Student: The target is an NHL repeat-containing protein from Rotaria: MDDRGFLYVTDWQGYQVRRWQVGETQGTVVAGGNESGNRLDQLNNPRKIFVDRDRSVYVSDWNNHRVMKWVEGAKEGIVVAGGNGIGDSLSQLSKPEGVVVDQLGTVYVADRLNHRIMRWLKGATEGQILVGGKGAGSEPDQLNEPIGLSFDRYGNLFVVDAYNHRVQKFEIY

The starting minibinder is: GRSPSLLLIARYDDDDDDEQVEAFLTPKEDDDGNPFAVVEYFTARGRRRVFVIPLEDDDDFNPDNIDMNALLEAFREFLS

The predicted pose of the binder on its target:
Amino acid sequence: MDDRGFLYVTDWQGYQVRRWQVGETQGTVVAGGNESGNRLDQLNNPRKIFVDRDRSVYVSDWNNHRVMKWVEGAKEGIVVAGGNGIGDSLSQLSKPEGVVVDQLGTVYVADRLNHRIMRWLKGATEGQILVGGKGAGSEPDQLNEPIGLSFDRYGNLFVVDAYNHRVQKFEIY
Amino acid sequence: GRSPSLLLIARYDDDDDDEQVEAFLTPKEDDDGNPFAVVEYFTARGRRRVFVIPLEDDDDFNPDNIDMNALLEAFREFLS
Repeated sequence: MDDRGFLYVTDWQGYQVRRWQVGETQGTVVAGGNESGNRLDQLNNPRKIFVDRDRSVYVSDWNNHRVMKWVEGAKEGIVVAGGNGIGDSLSQLSKPEGVVVDQLGTVYVADRLNHRIMRWLKGATEGQILVGGKGAGSEPDQLNEPIGLSFDRYGNLFVVDAYNHRVQKFEIY
Repeated sequence: GRSPSLLLIARYDDDDDDEQVEAFLTPKEDDDGNPFAVVEYFTARGRRRVFVIPLEDDDDFNPDNIDMNALLEAFREFLS
């Protein structure tokens, strides 16, 4: 049987991501699931997820101020962005939300309370500010608590700039 | 709480592009007090899609109280 679809759900209790396929009744834990906390096998109030072609799960670990990557079958995750406490340095995130990952493994994250979109190149210890980071505001180069990220099929990045009630398009290339 | 849960459907084929959508579930009650969820997502072209599924009587949105096979079936059109 060709099994082409999975449903990934951030658990409403705030510490795991589960995956369902056709016929599963309870789902399979694919990230977290070892109580709420900040260890590498834990999550604390995960918010958004992205799944790559290898079924690795990237999750914005909101209360731990980090983005985690869980390789399929792994017992613990890898920090791929943030994880150096809450703050606005280039190595930090503050309540991260939307996450998307490109084909090179570059992680883009909505750094909500820092009013910026960050990107981490694969293996980088610091991120780069892609847009925002100039205080909360509605000017074209400002954001206000961004929450959503997506790429279209042409590689344009769309940002849900929640508290400005707008969606902004950024051409990355 | 009565917070929406984020659902993400990942569709992948070994030889084709992955497609995945982010869906938002908002718990509701009808006029008779029966719980249901409004499931909302956007296609890759930005078109809004909405459907509803029944819930168990649970204000805290809990995946164990959702008929996941019915939810997967509702997404079948997107997956195929």

Tutor: Nothing here is measured; all structures and effects on binding are computed predictions.

Student: What happens with L8F, A10G, R11L and L72N?

Tutor: Predicted affinity falls. In the starting design, our reference, binder L8 and A10 make backbone hydrogen bonds to target Y8 and F6, and helix residue L72 rests against target L7. The variant cannot be placed reliably; glycine may loosen the strand, and asparagine gives up a hydrophobic contact.

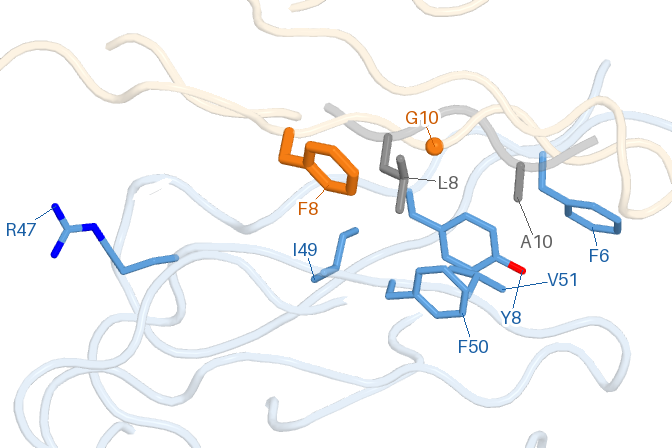
L8F and A10G overlaid on the earlier pose near target F6, Y8 and F50, with old side chains gray, new ones orange and target residues blue. Dashes in these pictures mark polar contacts in a single prediction; only those that persist from model to model count as bonds in the text.

Student: And L8Q with A10I?

Tutor: This design ranks lower, and its placement is uncertain. Binder L8 lies against target I49 and F50, nonpolar partners that may suit glutamine poorly. Isoleucine could also crowd the space A10 occupies by target Y8 and V51.

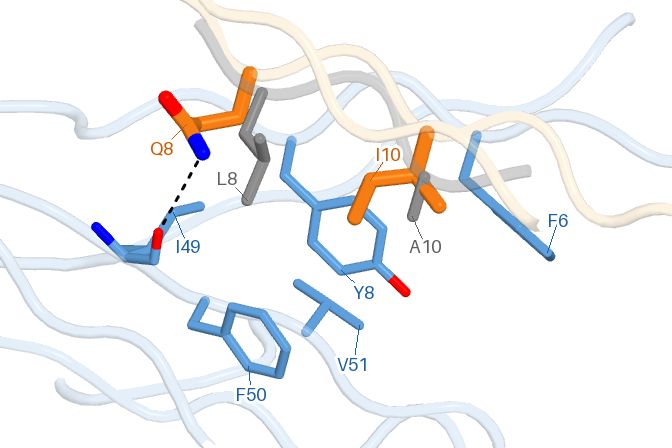
L8Q and A10I beside target F6, Y8, I49, F50 and V51.

Student: How about Y12E, Q20I, F24Q and M68S?

Tutor: Predicted binding is greatly reduced, with no trustworthy pose. In the reference, binder Y12 hydrogen-bonds to target R55, Q20 to the backbone of target V51, and M68 leans on target L7 and W20. Isoleucine cannot make that side-chain bond and serine offers little hydrophobic surface, but the effects are inseparable.

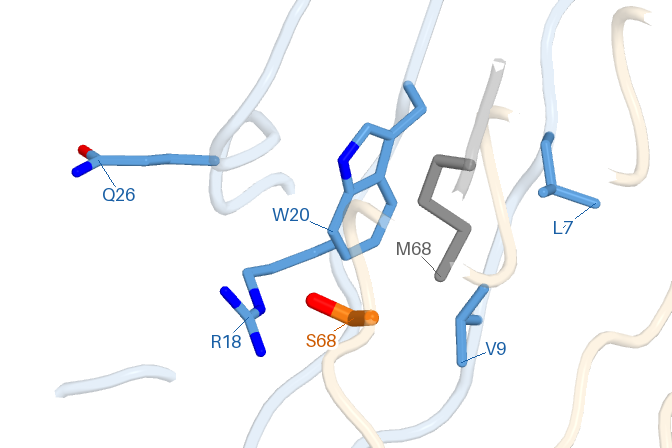
M68S overlaid on the earlier pose near target L7, V9 and W20.

Student: What do R11E, Q20P, T43D and N62D do?

Tutor: They come out far behind in the prediction, without a dependable pose. Proline removes Q20's hydrogen-bonding side chain and may distort the binder's second strand. The others add negative charge, including where binder N62 touches target W12.

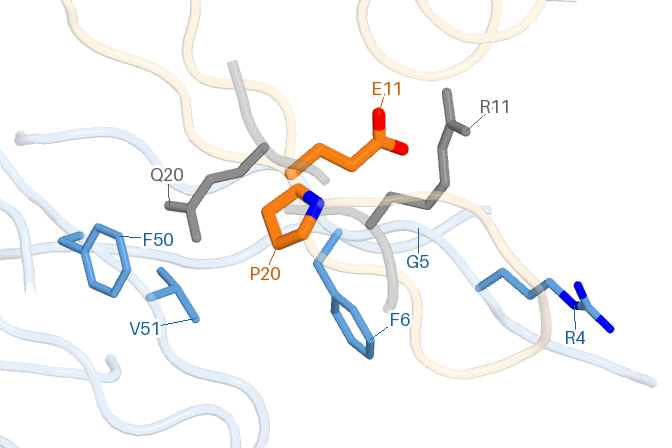
R11E and Q20P overlaid on the earlier pose near target R4, F6, F50 and V51.

Student: And P35E alone?

Tutor: Predicted affinity rises, and this becomes the reference. Neither residue at this third-strand position keeps contact with the target, so the effect seems indirect. The pose shifts: binder I9 now makes the backbone bond with target Y8, binder L8 meets target V9, and binder L7 meets target K48. The first strand appears to slide by one residue, though the contacts don't show why.

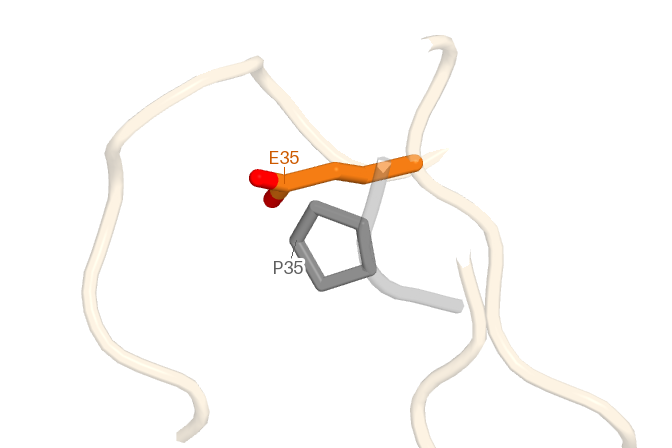
P35E, with no target residue close enough to draw.

Student: What about L8F with D64W?

Tutor: That ranks much lower, and where it sits is unclear. Tryptophan cannot keep the salt bridge from the binder's loop residue D64 to target R18, and phenylalanine may fit poorly where L8 meets target V9.

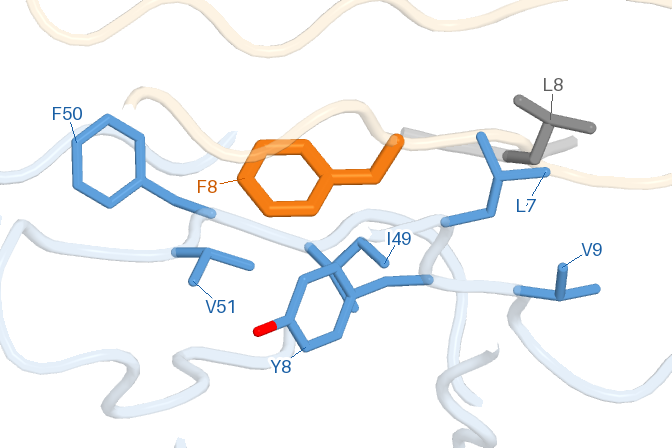
L8F overlaid on the earlier pose near target L7, Y8 and V9.

Student: How do I9A, Q20D, N69D and R76E fare?

Tutor: Predicted affinity falls sharply, and no reliable pose emerges. Alanine trims the side chain touching target I49. Binder Q20 and N69 hydrogen-bond to the target's backbone, and aspartate lacks their amide donors. R76E puts a like charge in place of target D3's salt-bridge partner.

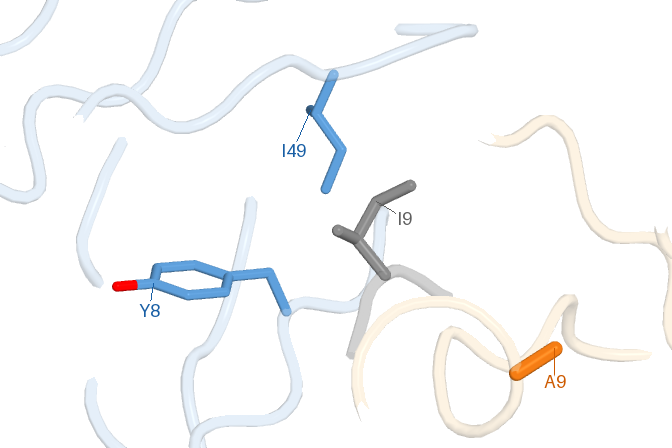
I9A overlaid on the earlier pose near target Y8 and I49.

Student: And A10E, D13E, Q20V and M68L?

Tutor: The prediction puts this design far behind, its position unresolved. Binder A10 only grazes the target, and E13 keeps the charge that pairs with target R55. Valine gives up Q20's hydrogen bond, while branched leucine may fit target L7 and W20 less well than flexible methionine. No substitution can be singled out.

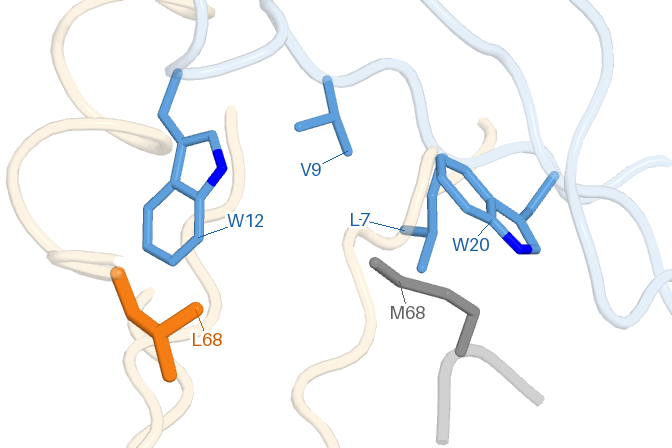
M68L overlaid on the earlier pose near target L7, V9 and W20.

Student: What comes of F61V and P63A?

Tutor: Predicted binding is reduced. The binder's loop residue P63 touches target V9 and W20, whereas alanine reaches only W20. Position 61 has no lasting target contact either way, though it could affect the loop's shape.

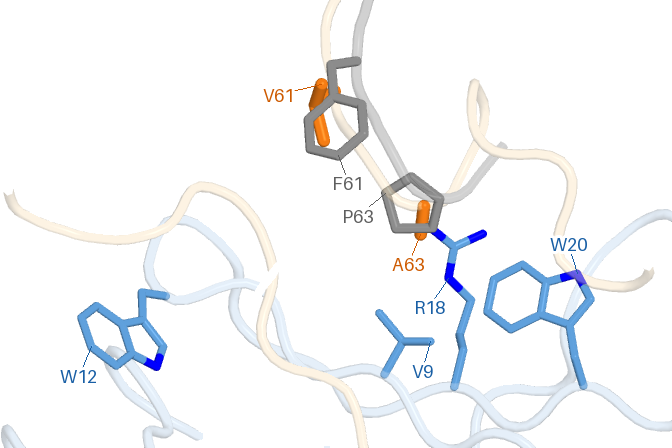
P63A and F61V near target V9, W12, R18 and W20.

Student: And Q20S with R76M?

Tutor: Predicted affinity falls a long way, and the pose is doubtful. Serine is probably too short to copy Q20's contacts with target F50 and V51, and neutral methionine cannot form the salt bridge to target D3.

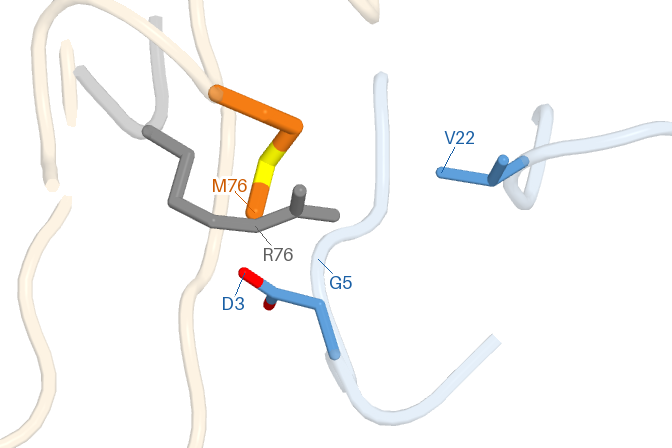
R76M near target D3, G5 and V22.

Student: What about E22D and M68Y?

Tutor: They rank far lower, with no dependable placement. Binder E22 forms a salt bridge with target K48, and aspartate keeps the charge but shortens the reach. Tyrosine may be too rigid and bulky for M68's spot against target L7 and W20.

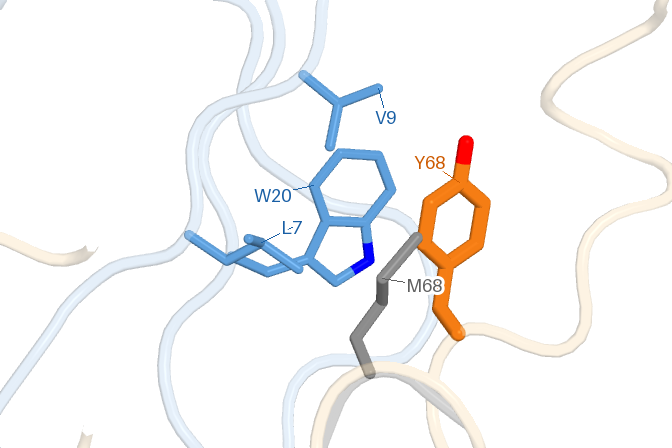
M68Y beside target L7, V9 and W20.

Student: How do I9T, A10E, Y12H and L72F do?

Tutor: Predicted binding is much reduced, and the arrangement is uncertain. Binder L72 nestles among target G5, F6, L7, Q21 and V22, where a ring may not fit. Threonine also offers target I49 less hydrophobic surface than isoleucine, and the other substitutions may contribute.

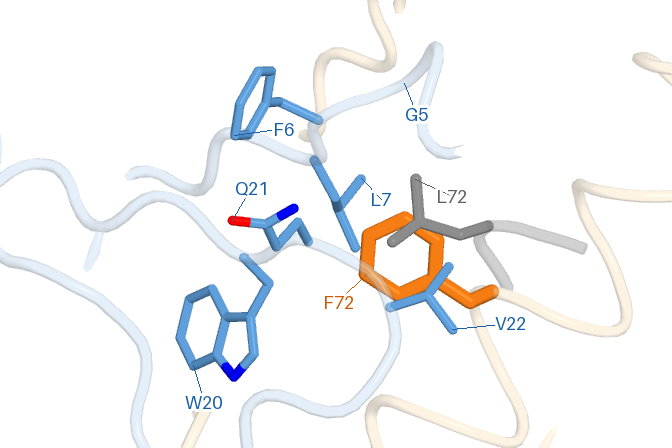
L72F among target G5, F6, L7, Q21 and V22.

Student: And A10V with E22S?

Tutor: The pair comes out behind in the prediction. V10 gains a backbone bond with target F6 and touches target Y8 and V51, as A10 does in the starting design, suggesting the strand slides back. Meanwhile serine loses the salt bridge to target K48, binder M68 leaves target L7, and binder Y12 and L72 leave target G5.

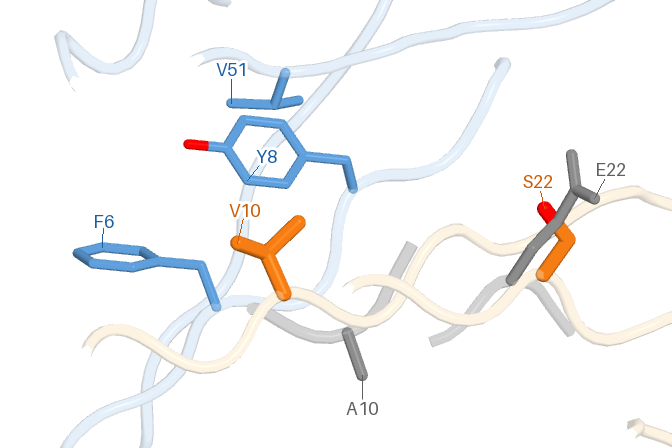
A10V and E22S near target F6, Y8 and V51, with the old binder laid onto the new pose.

Student: What do D13E and N69Q give?

Tutor: Predicted binding is improved, making this the reference. Each keeps its chemistry but adds one carbon of reach. E13 retains the salt bridge to target R55 and gains a backbone bond with target R4. Q69 keeps the hydrogen bonds to the backbone of target G23 and E24, adds one to Q21, and lies against V22. The credit could belong to either or both.

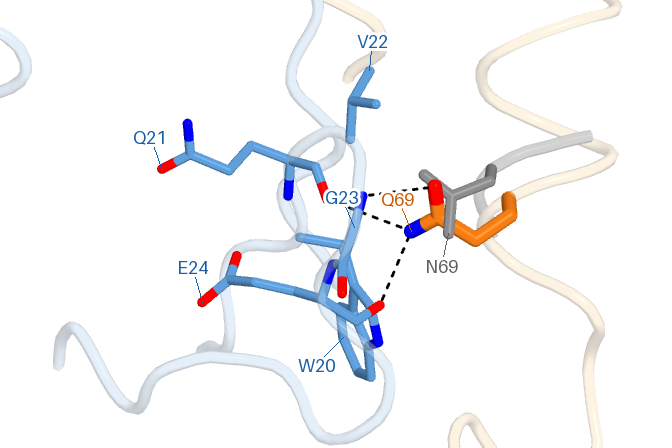
N69Q beside target Q21, V22, G23 and E24.

Student: And I9R, R11Y, Y12F and F36Y?

Tutor: This design ranks higher and becomes the reference. R9 keeps the backbone pairing with target Y8, and adds a hydrogen bond to the target's I49 backbone and contact with F50. Y11 keeps the pairing with target F6 and adds contacts with F6 and R55, though it loses a hydrogen bond to V51. Long or aromatic side chains seem to cover this surface well. F12 trades target D2 and R4 for G5, and position 36 stays off the interface. None is tested alone.

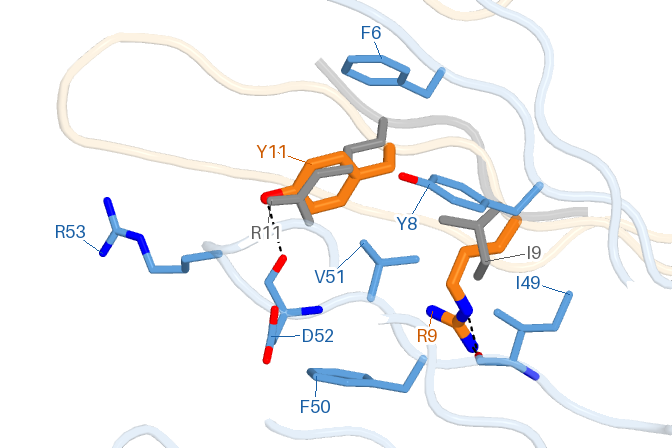
R11Y and I9R against target F6, Y8, I49, F50 and V51.

Student: Which design is best overall?

Tutor: That one, which carries P35E, D13E, N69Q, I9R, R11Y, Y12F and F36Y. It ranks far above the start, with a confidently predicted interface.

Its sequence is: GRSPSLLLRAYFEDDDDDEQVEAFLTPKEDDDGNEYAVVEYFTARGRRRVFVIPLEDDDDFNPDNIDMQALLEAFREFLS

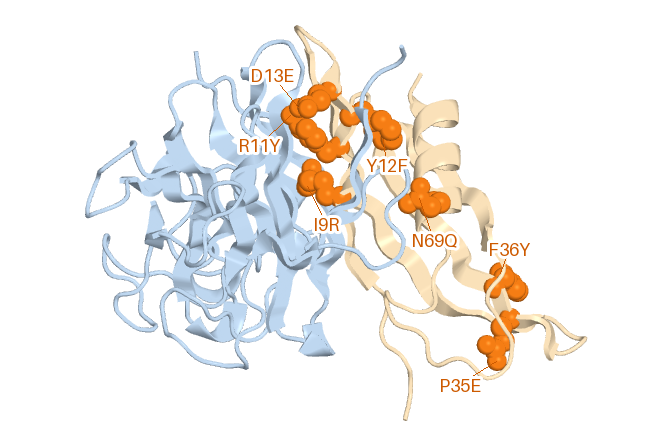
The whole final complex, with the target pale blue, the binder pale orange and side chains that differ from the start as orange spheres.

Student: So what does this target want from a binder?

Tutor: The predictions favor a strand whose positions 7, 9, 11 and 13 pair through the backbone with target T10, Y8, F6 and R4. Arginine at 9 and tyrosine at 11 cover the neighboring surface, and glutamate at 13 pairs with the target's R4 and R55 side chains.

They also favor hydrophobic L8, P63, M68 and L72 on the binder, against target L7, V9 and W20. Glutamines at 20 and 69 hydrogen-bond to the target's backbone, while acidic E22 and D64 meet target K48 and R18.

Avoid shortening or neutralizing those polar side chains, or putting rings or polar groups at 8, 68 and 72. Every design that does so ranks lower, although each carries several substitutions, so the individual causes remain inferences.